# Side-chain swaps in a nanobody against acyl carrier protein

The target is acyl carrier protein from Eubacteriales.

Target sequence: MSMEKQFKELVSQYCQVSPDNLKGDSRFREDLDFSSLDFMSFLGELEDEFDIELQQERIVNIRTIDEALSMIQDLQEAS

Starting nanobody, numbered sequentially: EVQLVESGGGVVQPGGSLRLSCAASGSSYIPVEMYWYRQAAGIERELIATIDIFGDINYVDSVKGRFTISRDNSENTMYLQMNSLRAEDTGLYYCAAQTLYRGIESLYWGQGTLVTVSS

The two are predicted to dock like this:
């Protein structure tokens, strides 16, 4: 399973949008209706699933699917 | 470990203004959600303002229009601008921060800064 598909499957566990309908410009808060609590839980699972360590400075700048994907790619390439 | 240090409290007359600061202790660490609470003598600590992980801001009705929360991520500092202060705003003001590390949530508290509104 591609990293992008794996990521979208995880996102779909927290919202009412299937992985195939998640667009790169979909916003976690405004379009996908994530609560702050859901988003924090999602980030925790993201760390475990992709074996990355999230930086809090990056987290506060993430609003969309593409931004989160770029963050994961950056963190995996740096490791 | 995170330490939060409030500052900016003091004595002010009704109608006056104060700006509170909440600085994370010497770190580039940026808390993901932050809060302002206040506690008057003999009363339970009250949540008055939040800024969440998305930057969304909420206030309780008693401070709406008078208090403004903001956050400077580059300085790891949160602010509370308090205008049109009233005697009922007197109390000890605390900041708090929610952090997340590997799925573990932790809540940190400052020591508080005293605000006294008195004529």

All structures and binding changes described here are predictions of a computational model, not measurements.

## Mutant 1

The binder swaps I30→Y and E33→I in CDR1, with F54→Y in CDR2, underperform in silico against the starting design, which remains the parent. Binder I30 and E33 only graze the target, whereas F54 rests against target R29, F34 and F39. A hydroxyl may be unwelcome among those rings, but the mutant cannot be placed reliably and no swap is isolated.

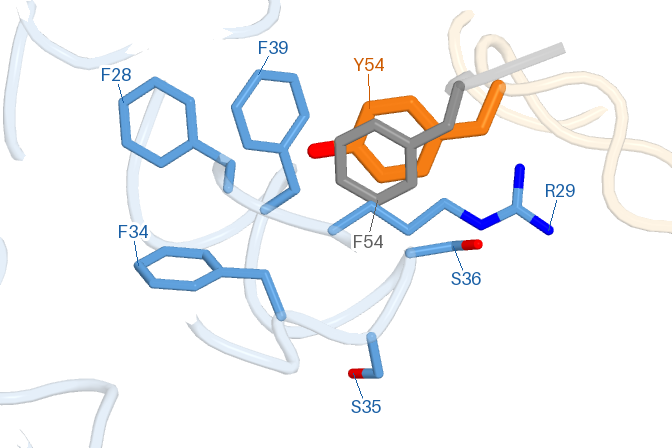
Binder F54→Y near target R29, F34 and F39, with the old side chain gray, the new one orange and target residues blue. Only one of the repeated predictions is pictured each time, with dashes for its possible hydrogen bonds; the discussion ignores those that don't recur across predictions.

## Mutant 2

Combining Y29→D, F54→Y and G103→Y is computed to be unfavorable. In the parent, Y29 brushes target Q56, and G103 in CDR3 brushes target G44 and E47. No dependable complex emerges. The tyrosine at 54, shared with mutant 1, is a suspect, although bulk at 103 could also interfere.

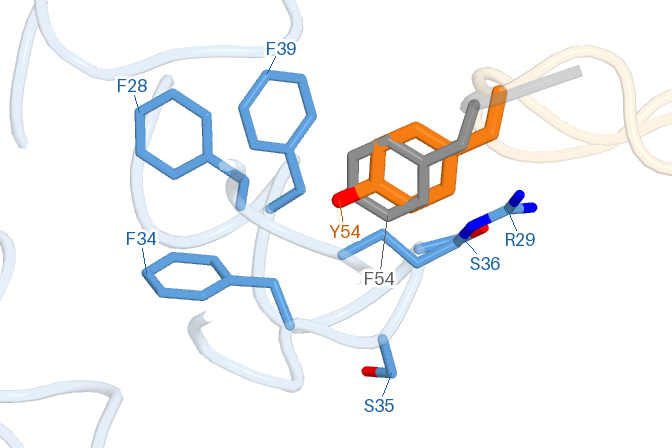
Binder F54→Y beside target F28, R29, F34 and F39.

## Mutant 3

With D52→Y and F54→E, both in CDR2, the binder underperforms in silico. The swaps remove an aspartate that hydrogen-bonds to target S36 and put a charge where a ring meets target F34 and F39. Burying a carboxylate there would probably be costly, though the new binding geometry is uncertain.

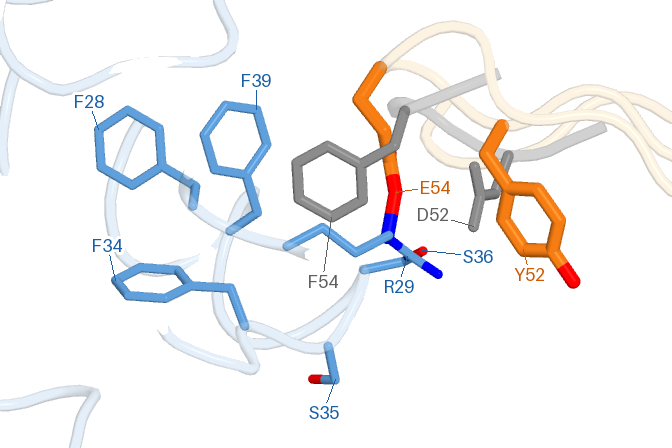
Binder F54→E and D52→Y near target R29, F34, S36 and F39.

## Mutant 4

E33→V with G103→S leaves predicted binding about level, and the parent stays. Binder position 33 loses its faint contact with target S36, and position 103 its faint contacts with target G44 and E47. Framework residue N76 gains a hydrogen bond to target Q56, but the new serine finds no steady partner.

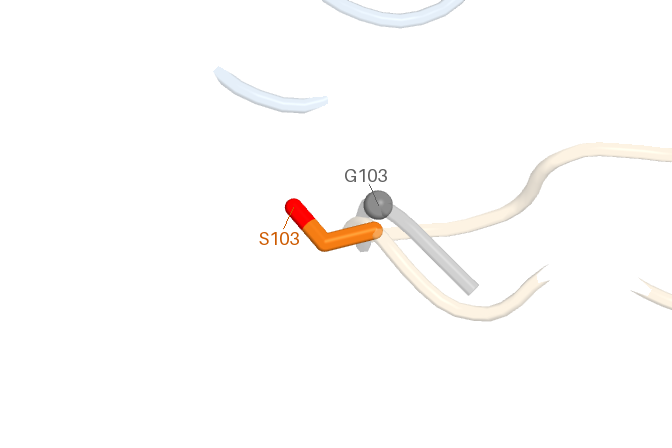
Binder G103→S, with the old binder laid onto the new pose and no target residue close enough to draw.

## Mutant 5

The set F54→N, L100→Y and Y101→R is computed to be unfavorable. Besides the CDR2 ring, it replaces two CDR3 residues: L100, which lies against target M40, and Y101, which lies against target E53. Arginine could in principle pair with that glutamate, but no reliable pose supports the idea.

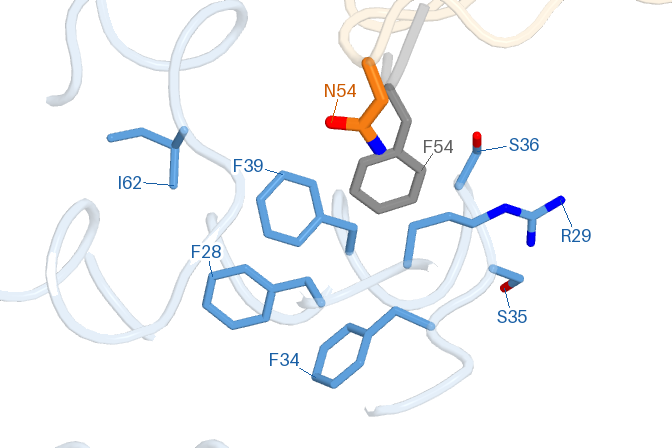
Binder F54→N, laid onto the parent's pose, near target R29, F34 and F39.

## Mutant 6

Y29→Q, E33→Q and I53→L together are neutral in silico and are not kept. Binder Q29 still skims target Q56, while Q33 has no steady contact. In CDR2, I53 touches target S36, F39 and I59; leucine instead touches F39 and V60. This largely nonpolar patch seems to accept either aliphatic shape.

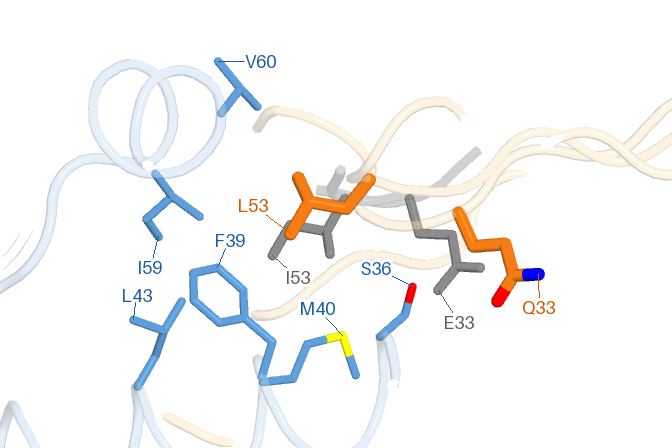
Binder I53→L and E33→Q near target S36, F39, I59 and V60.

## Mutant 7

Predicted binding hardly moves with Y29→N, D56→W and L100→H, so the parent stands. Binder N29 loses a marginal contact, and W56 trades a salt bridge with target R29 for packing against it. H100 reaches target L37 as well as M40, while binder I53 leaves target I59. Gains and losses may cancel.

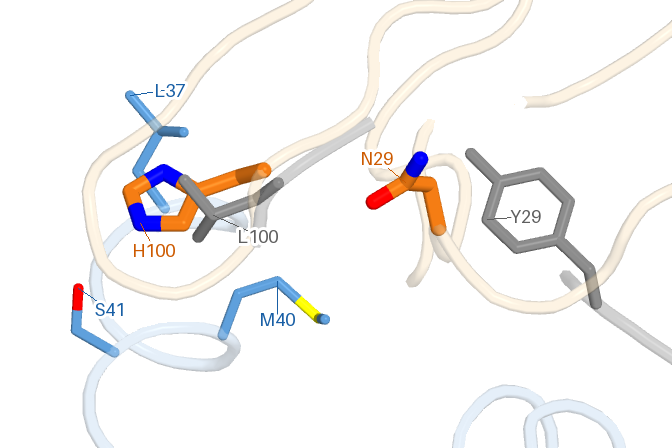
Binder L100→H and Y29→N with target L37, M40 and S41, the old binder laid onto the new pose.

## Mutant 8

The mutant carrying E33→G and F54→N underperforms in silico. Its placement is unresolved, as with the earlier asparagine at 54. A small polar amide probably cannot replace the ring's broad contact with target F34 and F39, and glycine may also loosen CDR1.

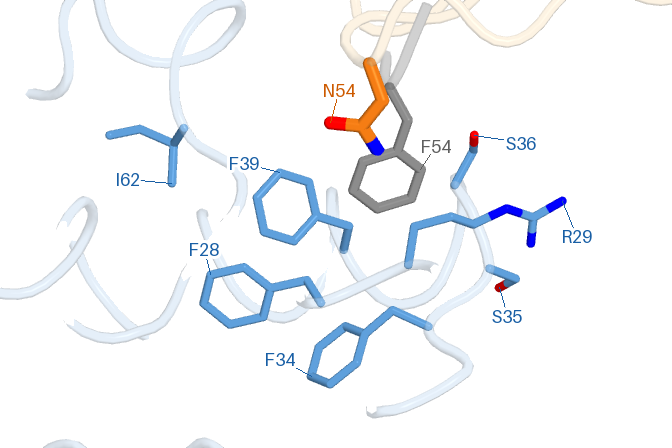
Binder F54→N, overlaid on the parent's pose, beside target F34, S36 and F39.

## Mutant 9

The CDR3 swaps E105→Q and L107→E make no appreciable computed difference and are dropped. Binder E105 only grazes target L37 and M40, and the uncharged glutamine settles more closely against M40. Position 107 has no steady target contact in either form, which may explain why a charge is tolerated there.

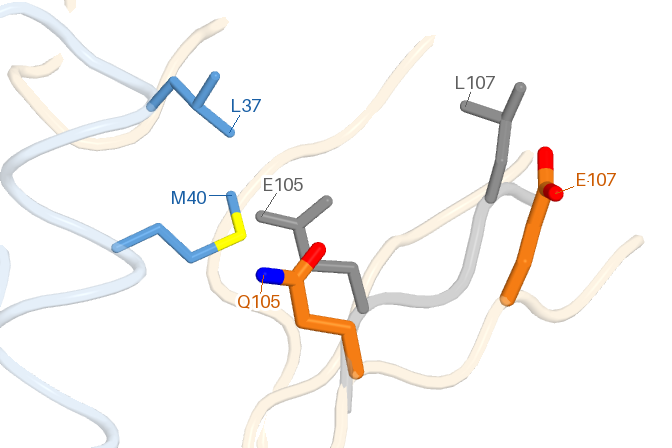
Binder E105→Q and L107→E, with target L37 and M40.

## Mutant 10

Together, V32→I, F54→L and G103→Y are computed to be unfavorable. Binder V32 normally contacts target M40, but the mutant gives no trustworthy structure for comparison. Leucine keeps position 54 hydrophobic, so the flat aromatic shape may matter too; alternatively, tyrosine at 103 may crowd the target helix.

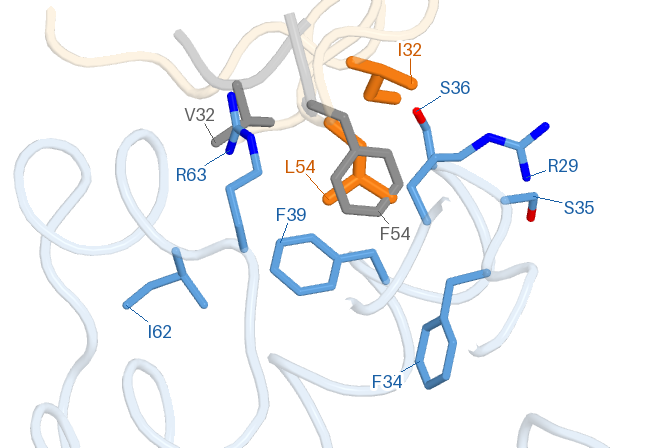
Binder F54→L and V32→I, with target R29, F34, S36 and F39.

## Mutant 11

P31→S, D52→L and L100→D yield a mutant that underperforms in silico. Binder P31 has only a glancing contact with target Q56. The other swaps invert local chemistry: leucine cannot reproduce the side-chain hydrogen bond to target S36, and aspartate is a poor partner for target M40. Without a credible pose, these explanations remain inferences.

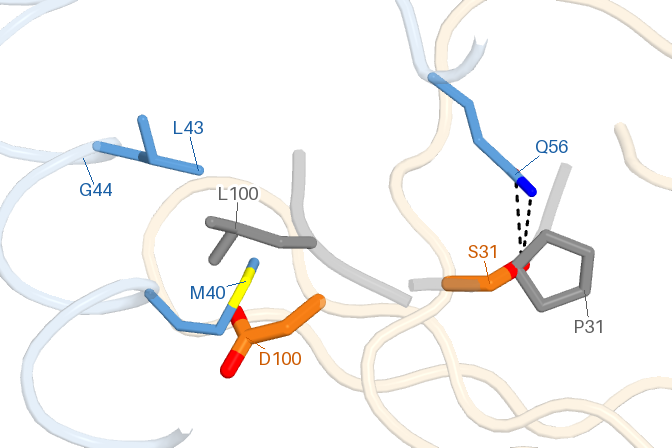
Binder L100→D and P31→S, with target M40, L43, G44 and Q56.

## Mutant 12

With Y29→H, P31→L and G103→S, the binder outperforms the parent in silico by a wide margin and becomes the new parent. Where glycine hardly reached the target helix, S103 sits against target G44 and hydrogen-bonds to its backbone. It also hydrogen-bonds to target E47 and D48, and its own backbone bonds to E47. A small hydroxyl donor suits this spot, where a target glycine leaves room beside acidic acceptors.

In CDR1, L31 presses against target Q56 and forms a backbone hydrogen bond to it, while H29 stays peripheral. Binder E33 gains contacts with target S36 and L37, and I53 loses target F39. The same serine finds no partner in mutant 4, so its value appears to depend on context, perhaps on how L31 seats the binder.

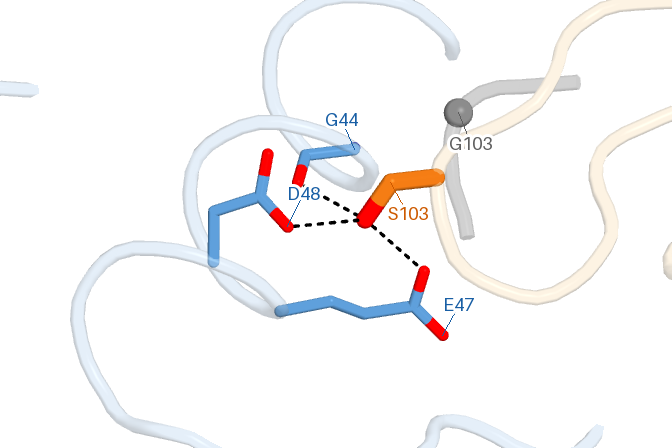
Binder G103→S beside target G44, E47 and D48.

## Mutant 13

V32→I plus E105→P is computed to be favorable, and both are carried forward. Binder I32 keeps valine's contacts with target S36 and M40. P105 stays against target M40 but gives up glutamate's hydrogen bond to target S41. Elsewhere, binder I30 shifts from target Q55 and Q56 to I59, and binder N76 loses its bond to Q56. More nonpolar surroundings for the methionine may explain the gain.

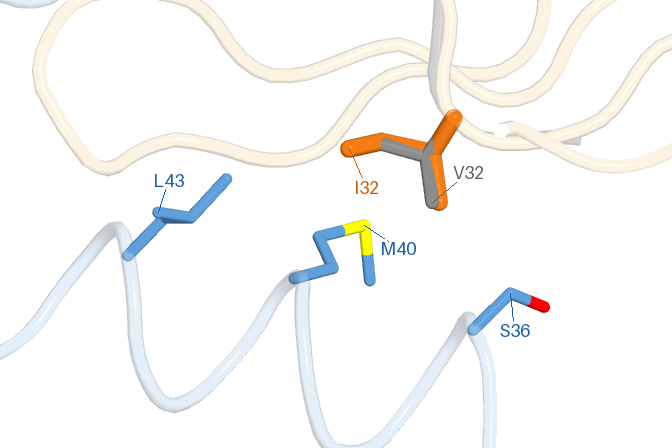
Binder V32→I near target S36, M40 and L43.

## Mutant 14

Against this new parent, D56→E, Y101→T and S103→N underperform in silico. Binder E56 preserves the salt bridge to target R29, and T101 loses only a slight contact with target E53. N103 still bonds to target D48 and, through its backbone, to E47, but lacks serine's other hydrogen bonds to G44 and E47. The longer amide plausibly fits less well.

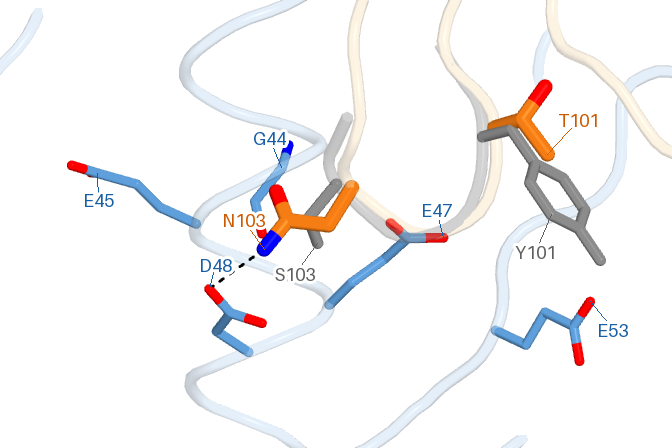
Binder S103→N and Y101→T near target G44, E47, D48 and E53.

## Mutant 15

The combination I32→V, Q98→N and S103→G is computed to be strongly unfavorable. Glycine forfeits the hydrogen bonds to target G44, E47 and D48. The shorter N98 scarcely reaches target M40, and binder P105 loses that residue too. Loss of the serine network is a likely cause, though thinner packing around the methionine may share the blame.

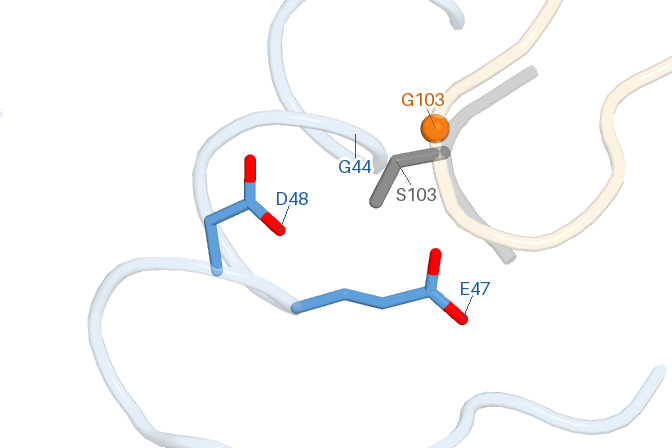
Binder S103→G beside target G44, E47 and D48.

## Mutant 16

H29→Y with E33→V performs on a par with the parent in silico and is not adopted. Either ring at binder position 29 merely skims target Q56. Valine loses glutamate's hydrogen bond to target S36 and its packing there and at L37, while binder I53 regains target F39. Neither the histidine nor the glutamate appears essential.

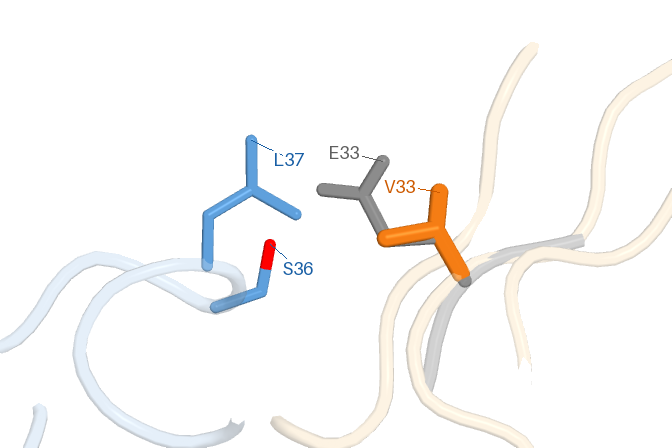
Binder E33→V near target S36 and L37.

## Mutant 17

Introducing F54→H, D56→S and Y101→D makes the binder underperform severely in silico. The parent's F54 contacts target R29, F34, S36 and F39, and its D56 pairs with R29. A more polar ring and a lost charge may undermine this whole patch, while D101 could repel target E53. The mutant's pose is too uncertain to confirm either idea.

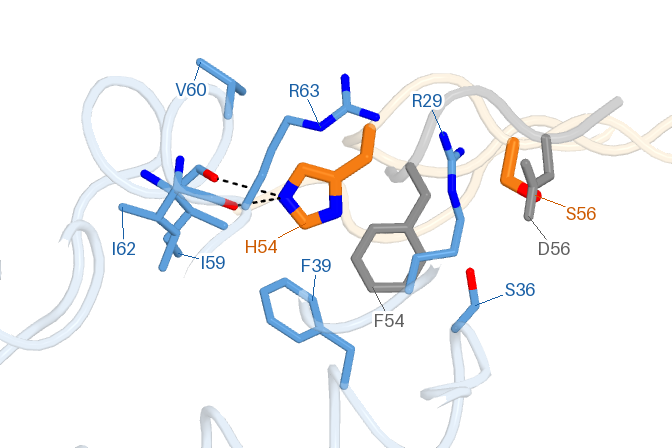
Binder F54→H and D56→S, with target R29, S36, F39 and I59.

## Mutant 18

The pair I32→W and D56→E is computed to be highly unfavorable. Tryptophan hydrogen-bonds to target S36 and extends its contacts to F39, L43 and I59. Yet binder E56 has no salt bridge to target R29, and binder E33 and D52 both lose packing against target S36. Since E56 keeps that bridge in mutant 14, the bulky indole probably gains its contacts by displacing its neighbors.

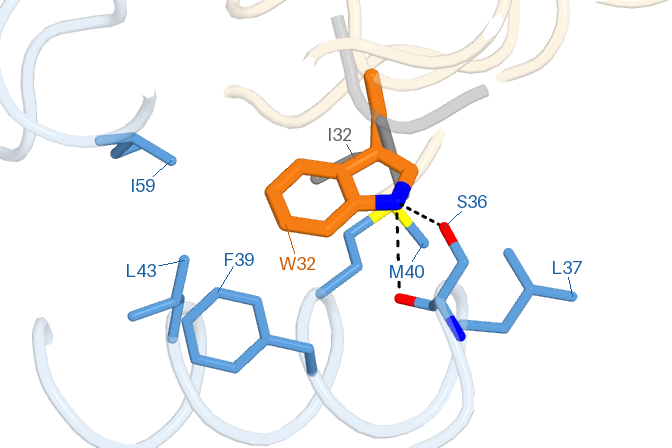
Binder I32→W among target S36, F39, M40, L43 and I59.

## Mutant 19

E33→V, Q98→L and I104→T together outperform the parent in silico, and all are kept. Binder L98 lies against target M40 as glutamine did, now offering hydrocarbon to a nonpolar side chain. V33 gives up the hydrogen bond to target S36, and binder I53 regains target F39, as in the neutral mutant 16. Position 104 has no steady contact before or after. Leucine is thus the likeliest contributor, although it is not tested alone.

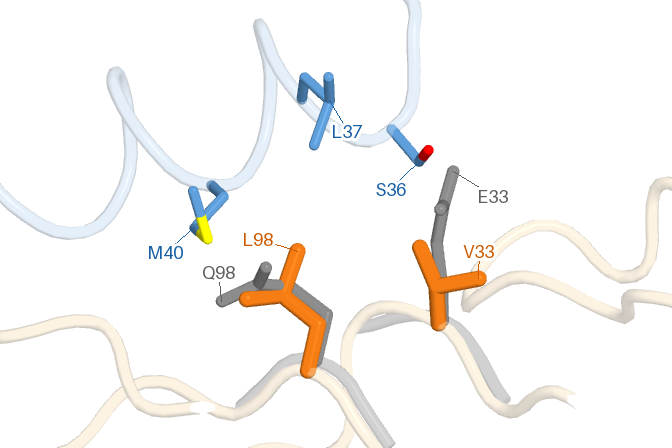
Binder E33→V and Q98→L near target S36, L37 and M40.

## What this target wants from a binder

Mutant 19 is the best design overall, far outperforming the start in silico with a confidently predicted interface. It carries Y29→H, P31→L, V32→I, E33→V, Q98→L, G103→S, I104→T and E105→P.

Final sequence: EVQLVESGGGVVQPGGSLRLSCAASGSSHILIVMYWYRQAAGIERELIATIDIFGDINYVDSVKGRFTISRDNSENTMYLQMNSLRAEDTGLYYCAALTLYRSTPSLYWGQGTLVTVSS

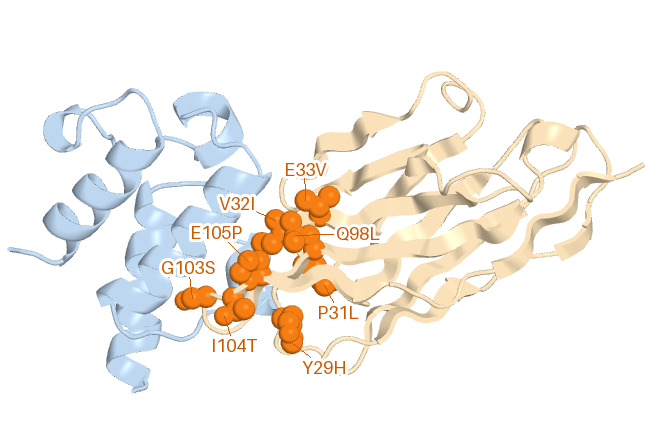
The final complex, with the target pale blue, the binder pale orange and side chains that differ from the start as orange spheres.

The predictions favor moderately sized nonpolar side chains around target M40, supplied by binder I32, L98, L100 and P105. Farther along that helix, they favor a small hydrogen-bond donor, binder S103, against target G44, E47 and D48. This network appears in designs that also have L31 against target Q56.

In CDR2, the predictions favor keeping F54 against target R29, F34 and F39. Every mutant replacing it fares worse, although each carries other swaps. Beside it, an aliphatic residue at binder position 53 suits target F39, and binder D56 pairs with target R29, though a mutant with tryptophan there holds level. Binder positions 29, 33 and 107 appear more forgiving.

The models argue against tryptophan at 32, against exchanging S103 for glycine or asparagine, and, less directly, against acid at 100 or a large hydrophobic residue at 52. Added contacts seem to improve predicted binding when they leave the neighboring anchors in place.